Interviewer: The target is the copper homeostasis protein cutC homolog, from Eumetazoa, possibly a single domain of it: MEVCVDSVQSAINAQAGGASRVELCSNLMEGGTTPSIGLLRVIKSQITIPVFVMIRSRGGDFCYNDLEMEVMKEDLLALKRAGADGFVFGVLTQDGEVNAAACQSLLDIARPCPVTFHRGNNIII

The starting antibody Fv, numbered sequentially along each chain, is: VH: EVQLVESGGGVVQPGGSLRLSCAASGFTFDDYRMHWVRQAPGKGLEWVSVINIDPDYKYYADSVKGRFSISRDDSKNSLYLQMNSLRTEDTALYYCAKLSDSAIVDDDSYRDGLDVWGQGTTVTVSS VL: QSVLTQPPSASGTPGQRVTISCSGSSSKSGGSYVNWYQQLPGTAPKLLIYSNNYRASGVPDRFSGSKSGTSASLAISGLQSEDEADYYCAAREPGNRRVFGGGTKLTVL

Here is the predicted structure of the unmutated complex.
Amino acid sequence: MEVCVDSVQSAINAQAGGASRVELCSNLMEGGTTPSIGLLRVIKSQITIPVFVMIRSRGGDFCYNDLEMEVMKEDLLALKRAGADGFVFGVLTQDGEVNAAACQSLLDIARPCPVTFHRGNNIII
Amino acid sequence: EVQLVESGGGVVQPGGSLRLSCAASGFTFDDYRMHWVRQAPGKGLEWVSVINIDPDYKYYADSVKGRFSISRDDSKNSLYLQMNSLRTEDTALYYCAKLSDSAIVDDDSYRDGLDVWGQGTTVTVSS
Amino acid sequence: QSVLTQPPSASGTPGQRVTISCSGSSSKSGGSYVNWYQQLPGTAPKLLIYSNNYRASGVPDRFSGSKSGTSASLAISGLQSEDEADYYCAAREPGNRRVFGGGTKLTVL
């Protein structure tokens, strides 16, 4: 069972409650955005289950312009280097279709870390 | 054809130092976290240290913290372990190991096993 | 969670099924992943099982892993003489650390 969290205490509680991994973000009340490296590092110091990191440069839709994509690529690389166990992201076209080229550009940076387009029991399309 | 080859082991007196090396080939070294694991004669496996892709993120077993230093040189595909203030209980066969090759997947599986090991290099600390 | 307990030895006869237990494999939950390693005499360890129950590449079907709550098990069915080895469970600890169980020496009678 995957649990979405945006704080150190929530990550600890998720593990104690039997979660098999956590999906880490910031500002979960606003739909979740990319968390800080500091949050990732402290959570990994406290829990043993895998920490998957959300890569999402802003709230709102999943249609990112070139600069927003650049932010996501830089964040992905930085969080991969800092010890993320995997990543969660999705990029859509204006028509609501999966933006395959944009997703592939993020996947190329993420490897060899696993990537999911789903969040535990909360799927945002 | 993924290979890890350790070197630099030897015999040293207590309080001495050694630097172990691990040469990697057959994979993109700078994409993977790297580990040292040791095994005292006739004993089990003991995890020693890990270094992340960013070499500033390093972690150690309590038994070696403050005495051992892990490092990597991605341009040389090499992992290192600097061992200082050696004790007789550090006598062991030292392995380097690589985390599993993870395919990018959409399912719940997570790979964090040490899937490639070197042959080890022997460190003997004796007076 | 900082200690993984395995029986120091196990034995079986060819063709039988043997299980090796590993206790303390989660931080009070079923969330931690357990790996299993085989070490043949005089060789480096070899990854057998990752993520509780997935076989590593090249590992025969007769090896299987399972986890229930805080306990993990490695099962070897159709036991063969070449299965005589040391077996270690392993798990993650907080702070990006790893822990190995004490190991189980399997003897094939």
């Amino acid at each position: 069972m995957e649990v979405c969290v945006d704080s150190v205490q929530s990550a600890i509680n998720a593990q104690a409650g039997g979660a098999s991994r956590v999906e880490l973000c910031s500002n979960l009340m606003e739909g979740g955005t990319t968390p800080s490296i500091g949050l990732l590092r402290v959570i990994k110091s406290q829990i043993t289950i895998p920490v998957f990191v959300m890569i999402r440069s802003r709230g709102g839709d999943f249609c990112y312009n070139d600069l927003e994509m650049e932010v996501m690529k830089e964040d992905l690389l930085a969080l991969k280097r800092a010890g993320a166990d995997g990543f969660v992201f999705g990029v859509l076209t204006q028509d609501g279709e999966v933006n395959a080229a944009a997703c592939q550009s993020l996947l190329d940076i993420a490897r060899p870390c696993p990537v999911t387009f789903h969040r535990g029991n909360n799927i945002i399309i | 054809e993924v290979q890890l080859v350790e070197s630099g082991g030897g015999v040293v007196q207590p309080g001495g130092s050694l630097r172990l090396s691990c040469a990697a080939s057959g994979f993109t070294f700078d994409d993977y976290r790297m580990h040292w694991v040791r095994q005292a004669p006739g004993k089990g496996l003991e995890w020693v240290s890990v270094i992340n892709i960013d070499p500033d993120y390093k972690y150690y077993a309590d038994s070696v913290k403050g005495r051992f230093s892990i490092s990597r040189d991605d341009s040389k595909n090499s992992l290192y372990l600097q061992m200082n203030s050696l004790r007789t209980e550090d006598t062991a066969l030292y392995y380097c190991a690589k985390l599993s090759d993870s395919a990018i997947v959409d399912d719940d599986s997570y790979r964090d096993g040490l899937d490639v090991w070197g042959q080890g290099t022997t460190v003997t600390v004796s007076s | 969670q900082s200690v993984l307990t395995q029986p120091p030895s196990a034995s079986g006869t060819p063709g039988q099924r043997v299980t090796i237990s590993c206790s303390g494999s989660s931080s009070k939950s079923g969330g931690s992943y357990v790996n299993w390693y085989q070490q043949l005499p005089g060789t480096a360890p070899k990854l057998l099982i990752y993520s509780n129950n997935y076989r590593a590449s090249g590992v025969p079907d007769r090896f299987s892993g399972s986890k229930s709550g805080t306990s993990a098990s490695l099962a070897i069915s159709g036991l063969q003489s070449e299965d005589e080895a040391d077996y270690y469970c392993a798990a993650r600890e907080p702070g990006n650390r790893r822990v190995f169980g004490g190991g189980t020496k399997l003897t094939v009678l």

Every structure and binding effect here comes from computation, not measurement.

The first trial is VL R92K, in CDR-L3. What happens?

Designer: It is predicted to be harmless, with no real gain. The arginine forms a salt bridge with target D85, rests against target T48 and lies near the like charge of target K44. Lysine keeps the latter two relationships but drops the bridge, and VH D31 loses its pairing with target R111. Neither bridge seems essential here. The starting design remains the current lead.

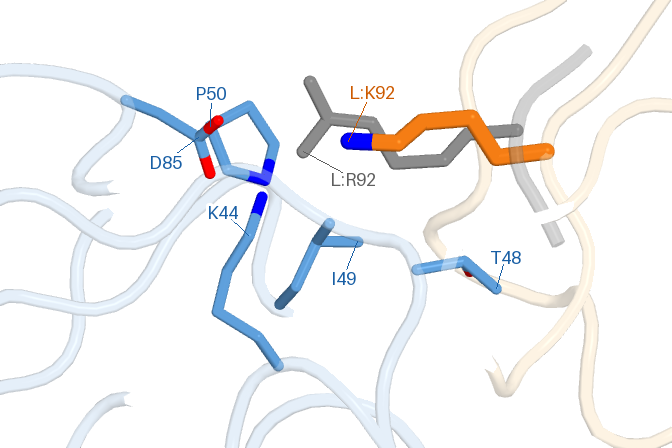
VL R92K with target K44, T48, P50 and D85, showing the old side chain in gray, the new one in orange and target residues in blue. Dashes in these pictures mark polar contacts in a single prediction; a bond that most other predictions lack is treated as absent in the text.

Interviewer: What about VL N96D, in the same loop?

Designer: The modelled interaction gets much stronger. Asparagine hydrogen-bonds to K44, on a target helix, and the similarly shaped aspartate turns that into a salt bridge. The charge pairing probably outweighs having target D85, another acid, nearby. Elsewhere, VH D101 gains contact with target P112, while VH D31 loses its bridge to target R111. This becomes the current lead.

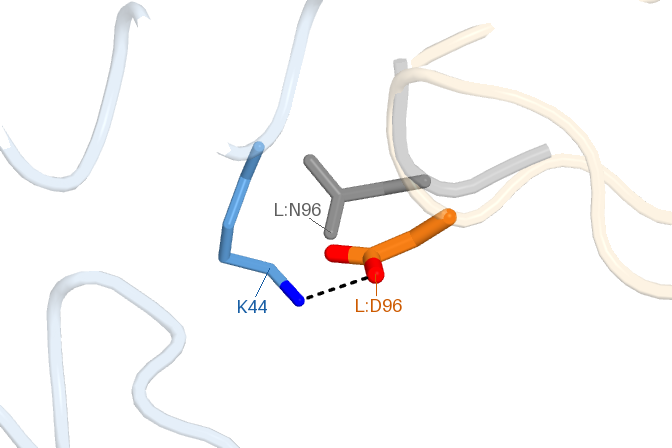
VL N96D beside target K44.

Interviewer: How does VH Y57D, in CDR-H2, fare?

Designer: It underperforms in silico. The tyrosine lies against target R41 and A82, whereas the short aspartate only grazes A82. VH D54 gains a salt bridge to target R41, and VH R33 a hydrogen bond to the backbone of target G83, but these apparently cannot make up for the ring's broad contact. Tyrosine stays.

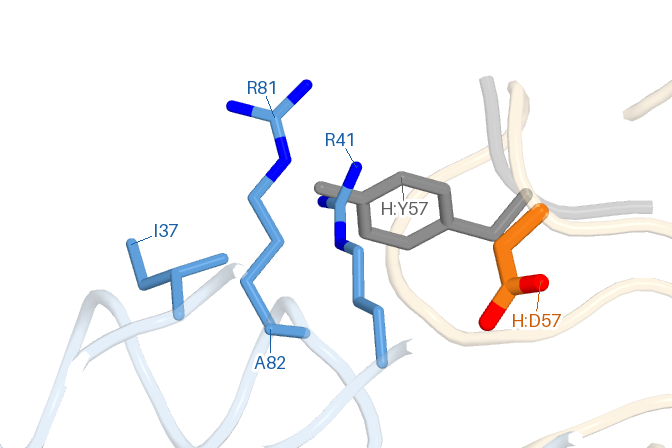
VH Y57D with target I37, R41, R81 and A82.

Interviewer: And VL D96T?

Designer: That is predicted to diminish binding sharply. The salt bridge to target K44 disappears, and threonine hardly reaches the lysine, although VH R33 again finds the backbone of target G83. Both neutral residues tried here trail aspartate by a wide margin, which suggests that the negative charge matters. The current lead keeps VL D96.

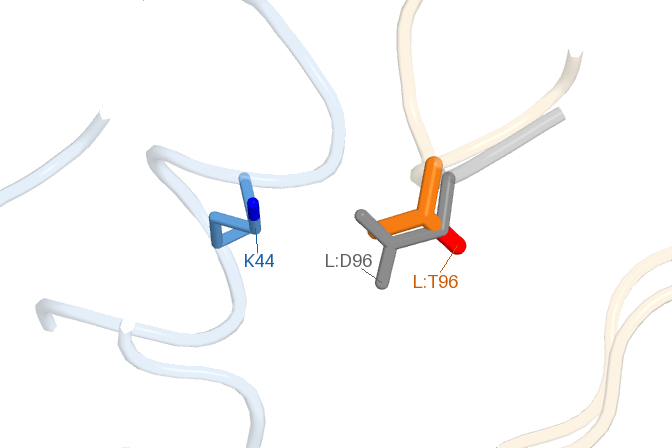
VL D96T beside target K44.

Interviewer: Back in CDR-H2, what does VH D54L do?

Designer: The design is far less likely to bind, by the model. The aspartate sits against target R81, and their backbones share a hydrogen bond. Leucine still touches R81, but that bond is gone, as are the contacts of VH Y57 with target A82 and VH D101 with target P112. Since the lost bond belongs to the backbone, I suspect a shift in how the loop sits. The replacement is dropped.

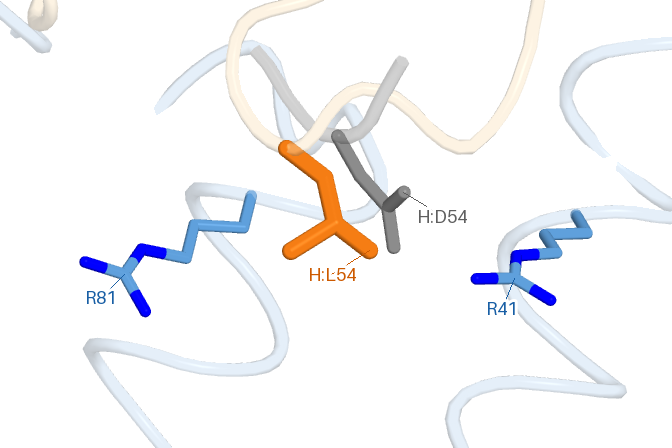
VH D54L with target R41 and R81.

Interviewer: Moving to CDR-H3, what comes of VH Y110N?

Designer: It is predicted to be harmful. Tyrosine covers target P50, F52, D85 and P114, and hydrogen-bonds to D85. Asparagine retains only P50. VL K28 picks up a backbone hydrogen bond with target Q15, while VH D101 leaves target P112. A small polar side chain seems a poor match for this largely nonpolar patch, so the current lead stands.

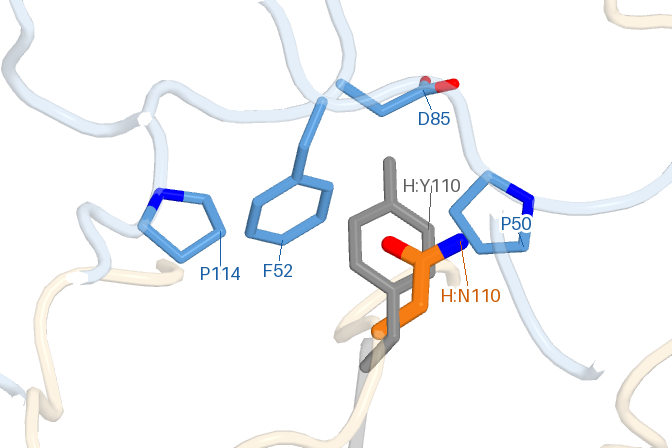
VH Y110N with target P50, F52, D85 and P114.

Interviewer: And VH Y110K?

Designer: The modelled interaction gets much weaker. Lysine might in principle pair with target D85, but it makes no lasting contact with the target, and everything the tyrosine provides is lost. A charged tip is probably unwelcome against target P50 and F52. It is not carried forward.

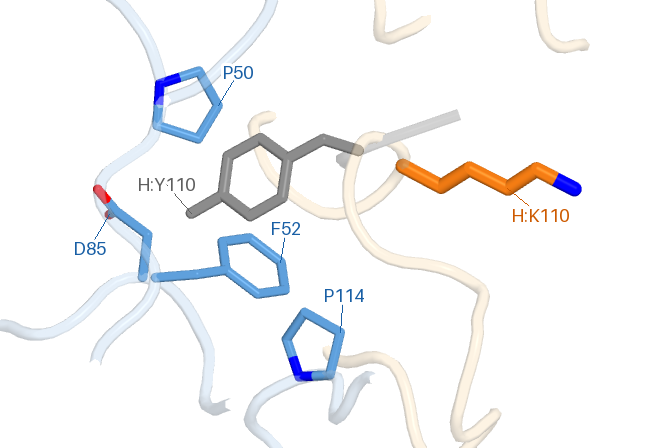
VH Y110K with target P50, F52, D85 and P114.

Interviewer: What is the result for VH I53W, in CDR-H2?

Designer: It is predicted to diminish binding. Isoleucine nestles against K80 and R81 on a target helix. Tryptophan keeps K80, hydrogen-bonds to its backbone and reaches target C113, but gives up R81. VH Y57 gains a hydrogen bond to target R41, and VH D101 loses target P112. The bulky ring may disturb the fit, though this mix of gains and losses does not settle the cause. Isoleucine remains in the current lead.

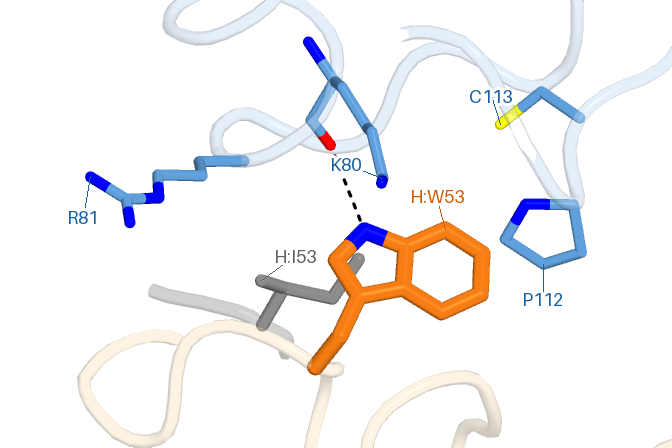
VH I53W with target K80, R81, P112 and C113.

Interviewer: How about its neighbour, with VH D54A?

Designer: This variant underperforms in silico. Like leucine, alanine touches target R81 but lacks the backbone hydrogen bond. Since a small side chain also loses it, bulk cannot be the whole explanation. Aspartate may support the loop's shape or suit the positive surroundings, and it stays.

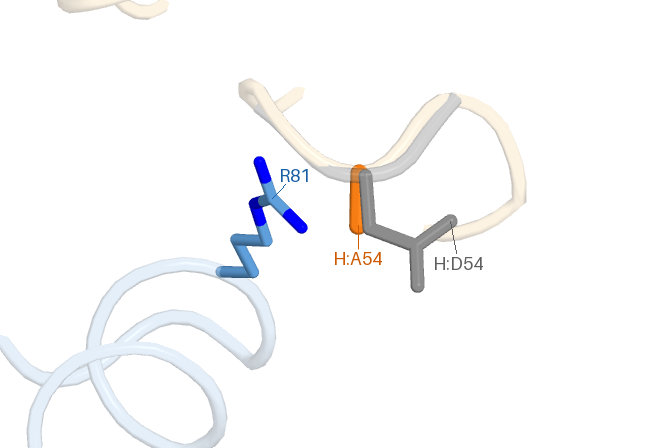
VH D54A beside target R81.

Interviewer: In CDR-L1, what does VL Y33F change?

Designer: Predicted binding is essentially unchanged. Removing the hydroxyl costs a hydrogen bond to the backbone of target S20, but the ring still meets target P50, and VH D108 gains a bond to the backbone of target M1. The hydroxyl looks dispensable, or its loss is offset. The current lead keeps tyrosine.

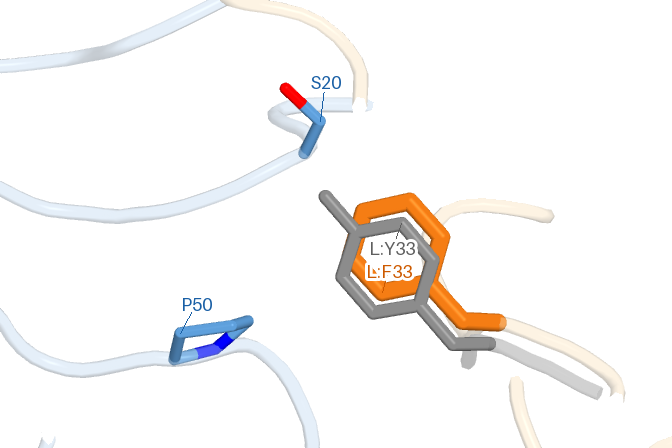
VL Y33F with target S20 and P50.

Interviewer: What happens with VH Y110L?

Designer: It is predicted to boost binding. Leucine keeps target P50 and F52 while giving up P114 and D85, including the hydrogen bond. VH D108 now settles against target S20 and hydrogen-bonds both to it and to the backbone of target M1, although VL Y33 leaves target P50. Taken with asparagine and lysine, this suggests that nonpolar contact is what the position needs, and the smaller leucine may let the loop seat better. This is now the current lead.

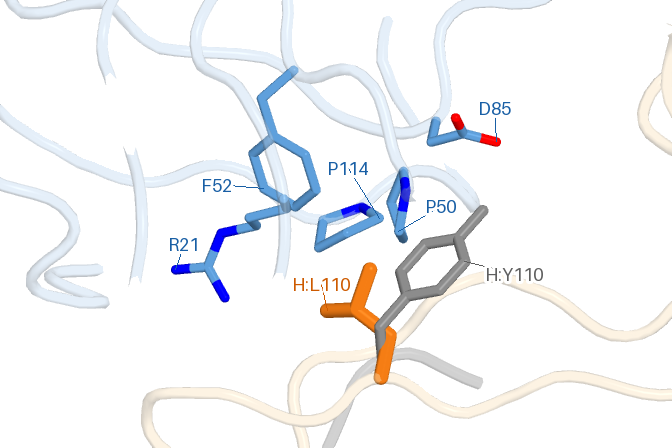
VH Y110L with target R21, P50, F52, D85 and P114.

Interviewer: What about VL R92W?

Designer: It is predicted to be very harmful. In the current lead, the arginine only brushes target T48 and P50, yet with tryptophan the model finds no reliable arrangement for the complex, so there are no new contacts to interpret. Lysine's earlier tolerance hints that flexibility or positive charge suits this spot better than a large rigid ring. Arginine is retained.

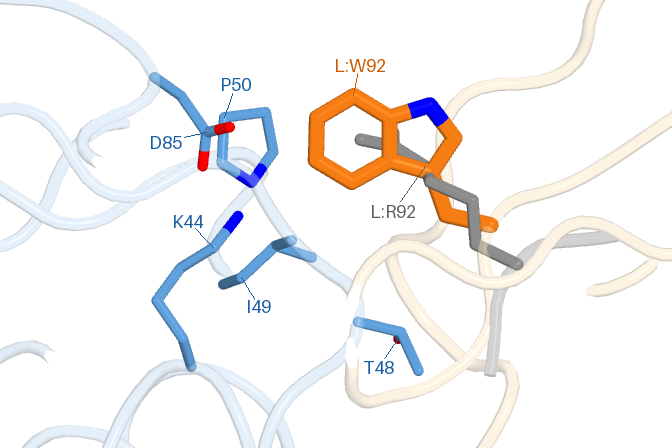
VL R92W with target K44, T48, P50 and D85.

Interviewer: How does VH N52S, in CDR-H2, turn out?

Designer: The design is less likely to bind, by the model. Asparagine lightly touches target R41, R81, A82 and G83, while the shorter serine skims only R81. Such faint contacts explain little, though asparagine may fill the space or steady the loop. The current lead is unchanged.

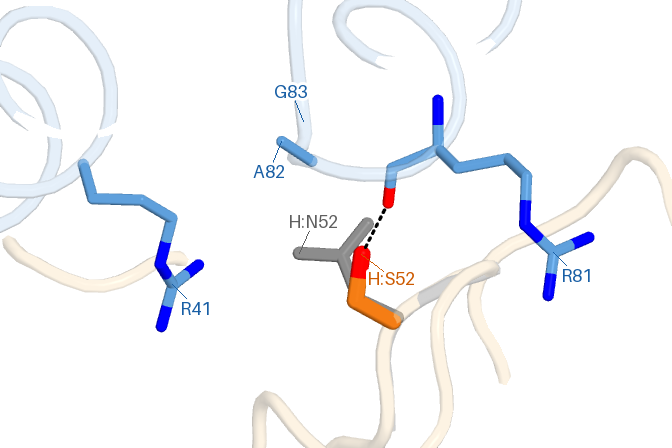
VH N52S with target R41, R81, A82 and G83.

Interviewer: And VH I53L?

Designer: It outperforms the current lead in silico. Isoleucine at this stage contacts only target R81, whereas leucine lies against both K80 and R81. The two side chains are the same size, but leucine branches farther from the backbone, which may fit the nonpolar stems of those basic residues better. The replacement is kept.

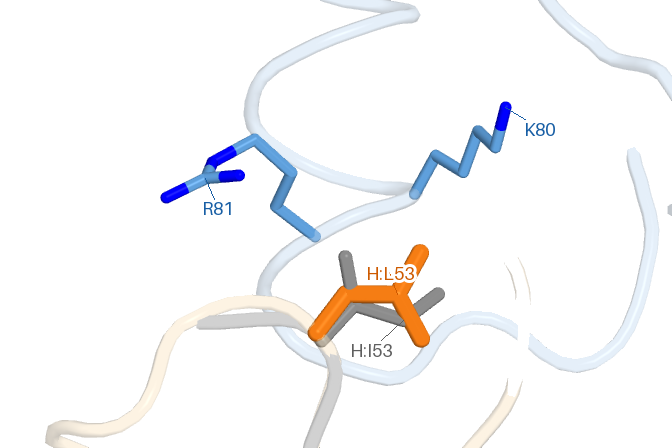
VH I53L with target K80 and R81.

Interviewer: Which design comes out best overall?

Designer: The one carrying VL N96D and VH I53L/Y110L. It has a confidently modelled interface and is predicted to bind far better than the start.

Its sequence is: VH: EVQLVESGGGVVQPGGSLRLSCAASGFTFDDYRMHWVRQAPGKGLEWVSVINLDPDYKYYADSVKGRFSISRDDSKNSLYLQMNSLRTEDTALYYCAKLSDSAIVDDDSLRDGLDVWGQGTTVTVSS VL: QSVLTQPPSASGTPGQRVTISCSGSSSKSGGSYVNWYQQLPGTAPKLLIYSNNYRASGVPDRFSGSKSGTSASLAISGLQSEDEADYYCAAREPGDRRVFGGGTKLTVL

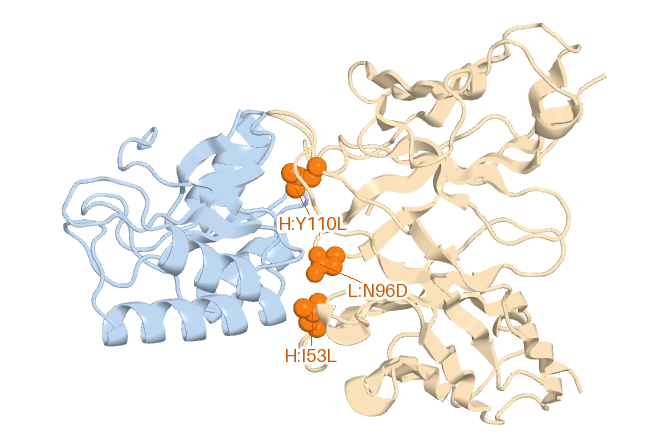
The whole final complex, with the target in pale blue, the binder in pale orange and side chains that differ from the start as orange spheres.

Interviewer: What does this target want from a binder?

Designer: The predictions favor an aspartate at VL 96 to pair with target K44, and medium-sized nonpolar side chains at two sites: leucine at VH 110 against target P50 and F52, and leucine at VH 53 against target K80 and R81. They also favor keeping VH N52, D54 and Y57, which meet the target around R41, R81 and A82. VH D31 pairs with target K80, and VH R33 and VL R92 with target D85, although lysine is tolerated at VL 92 and the other two positions are untested.

The predictions argue against a neutral residue at VL 96, asparagine or lysine at VH 110, tryptophan at VH 53 or VL 92, leucine or alanine at VH 54, and shortening VH 52 or 57. In these models, a new hydrogen bond or salt bridge is no guarantee of improvement when it comes at the expense of a close fit.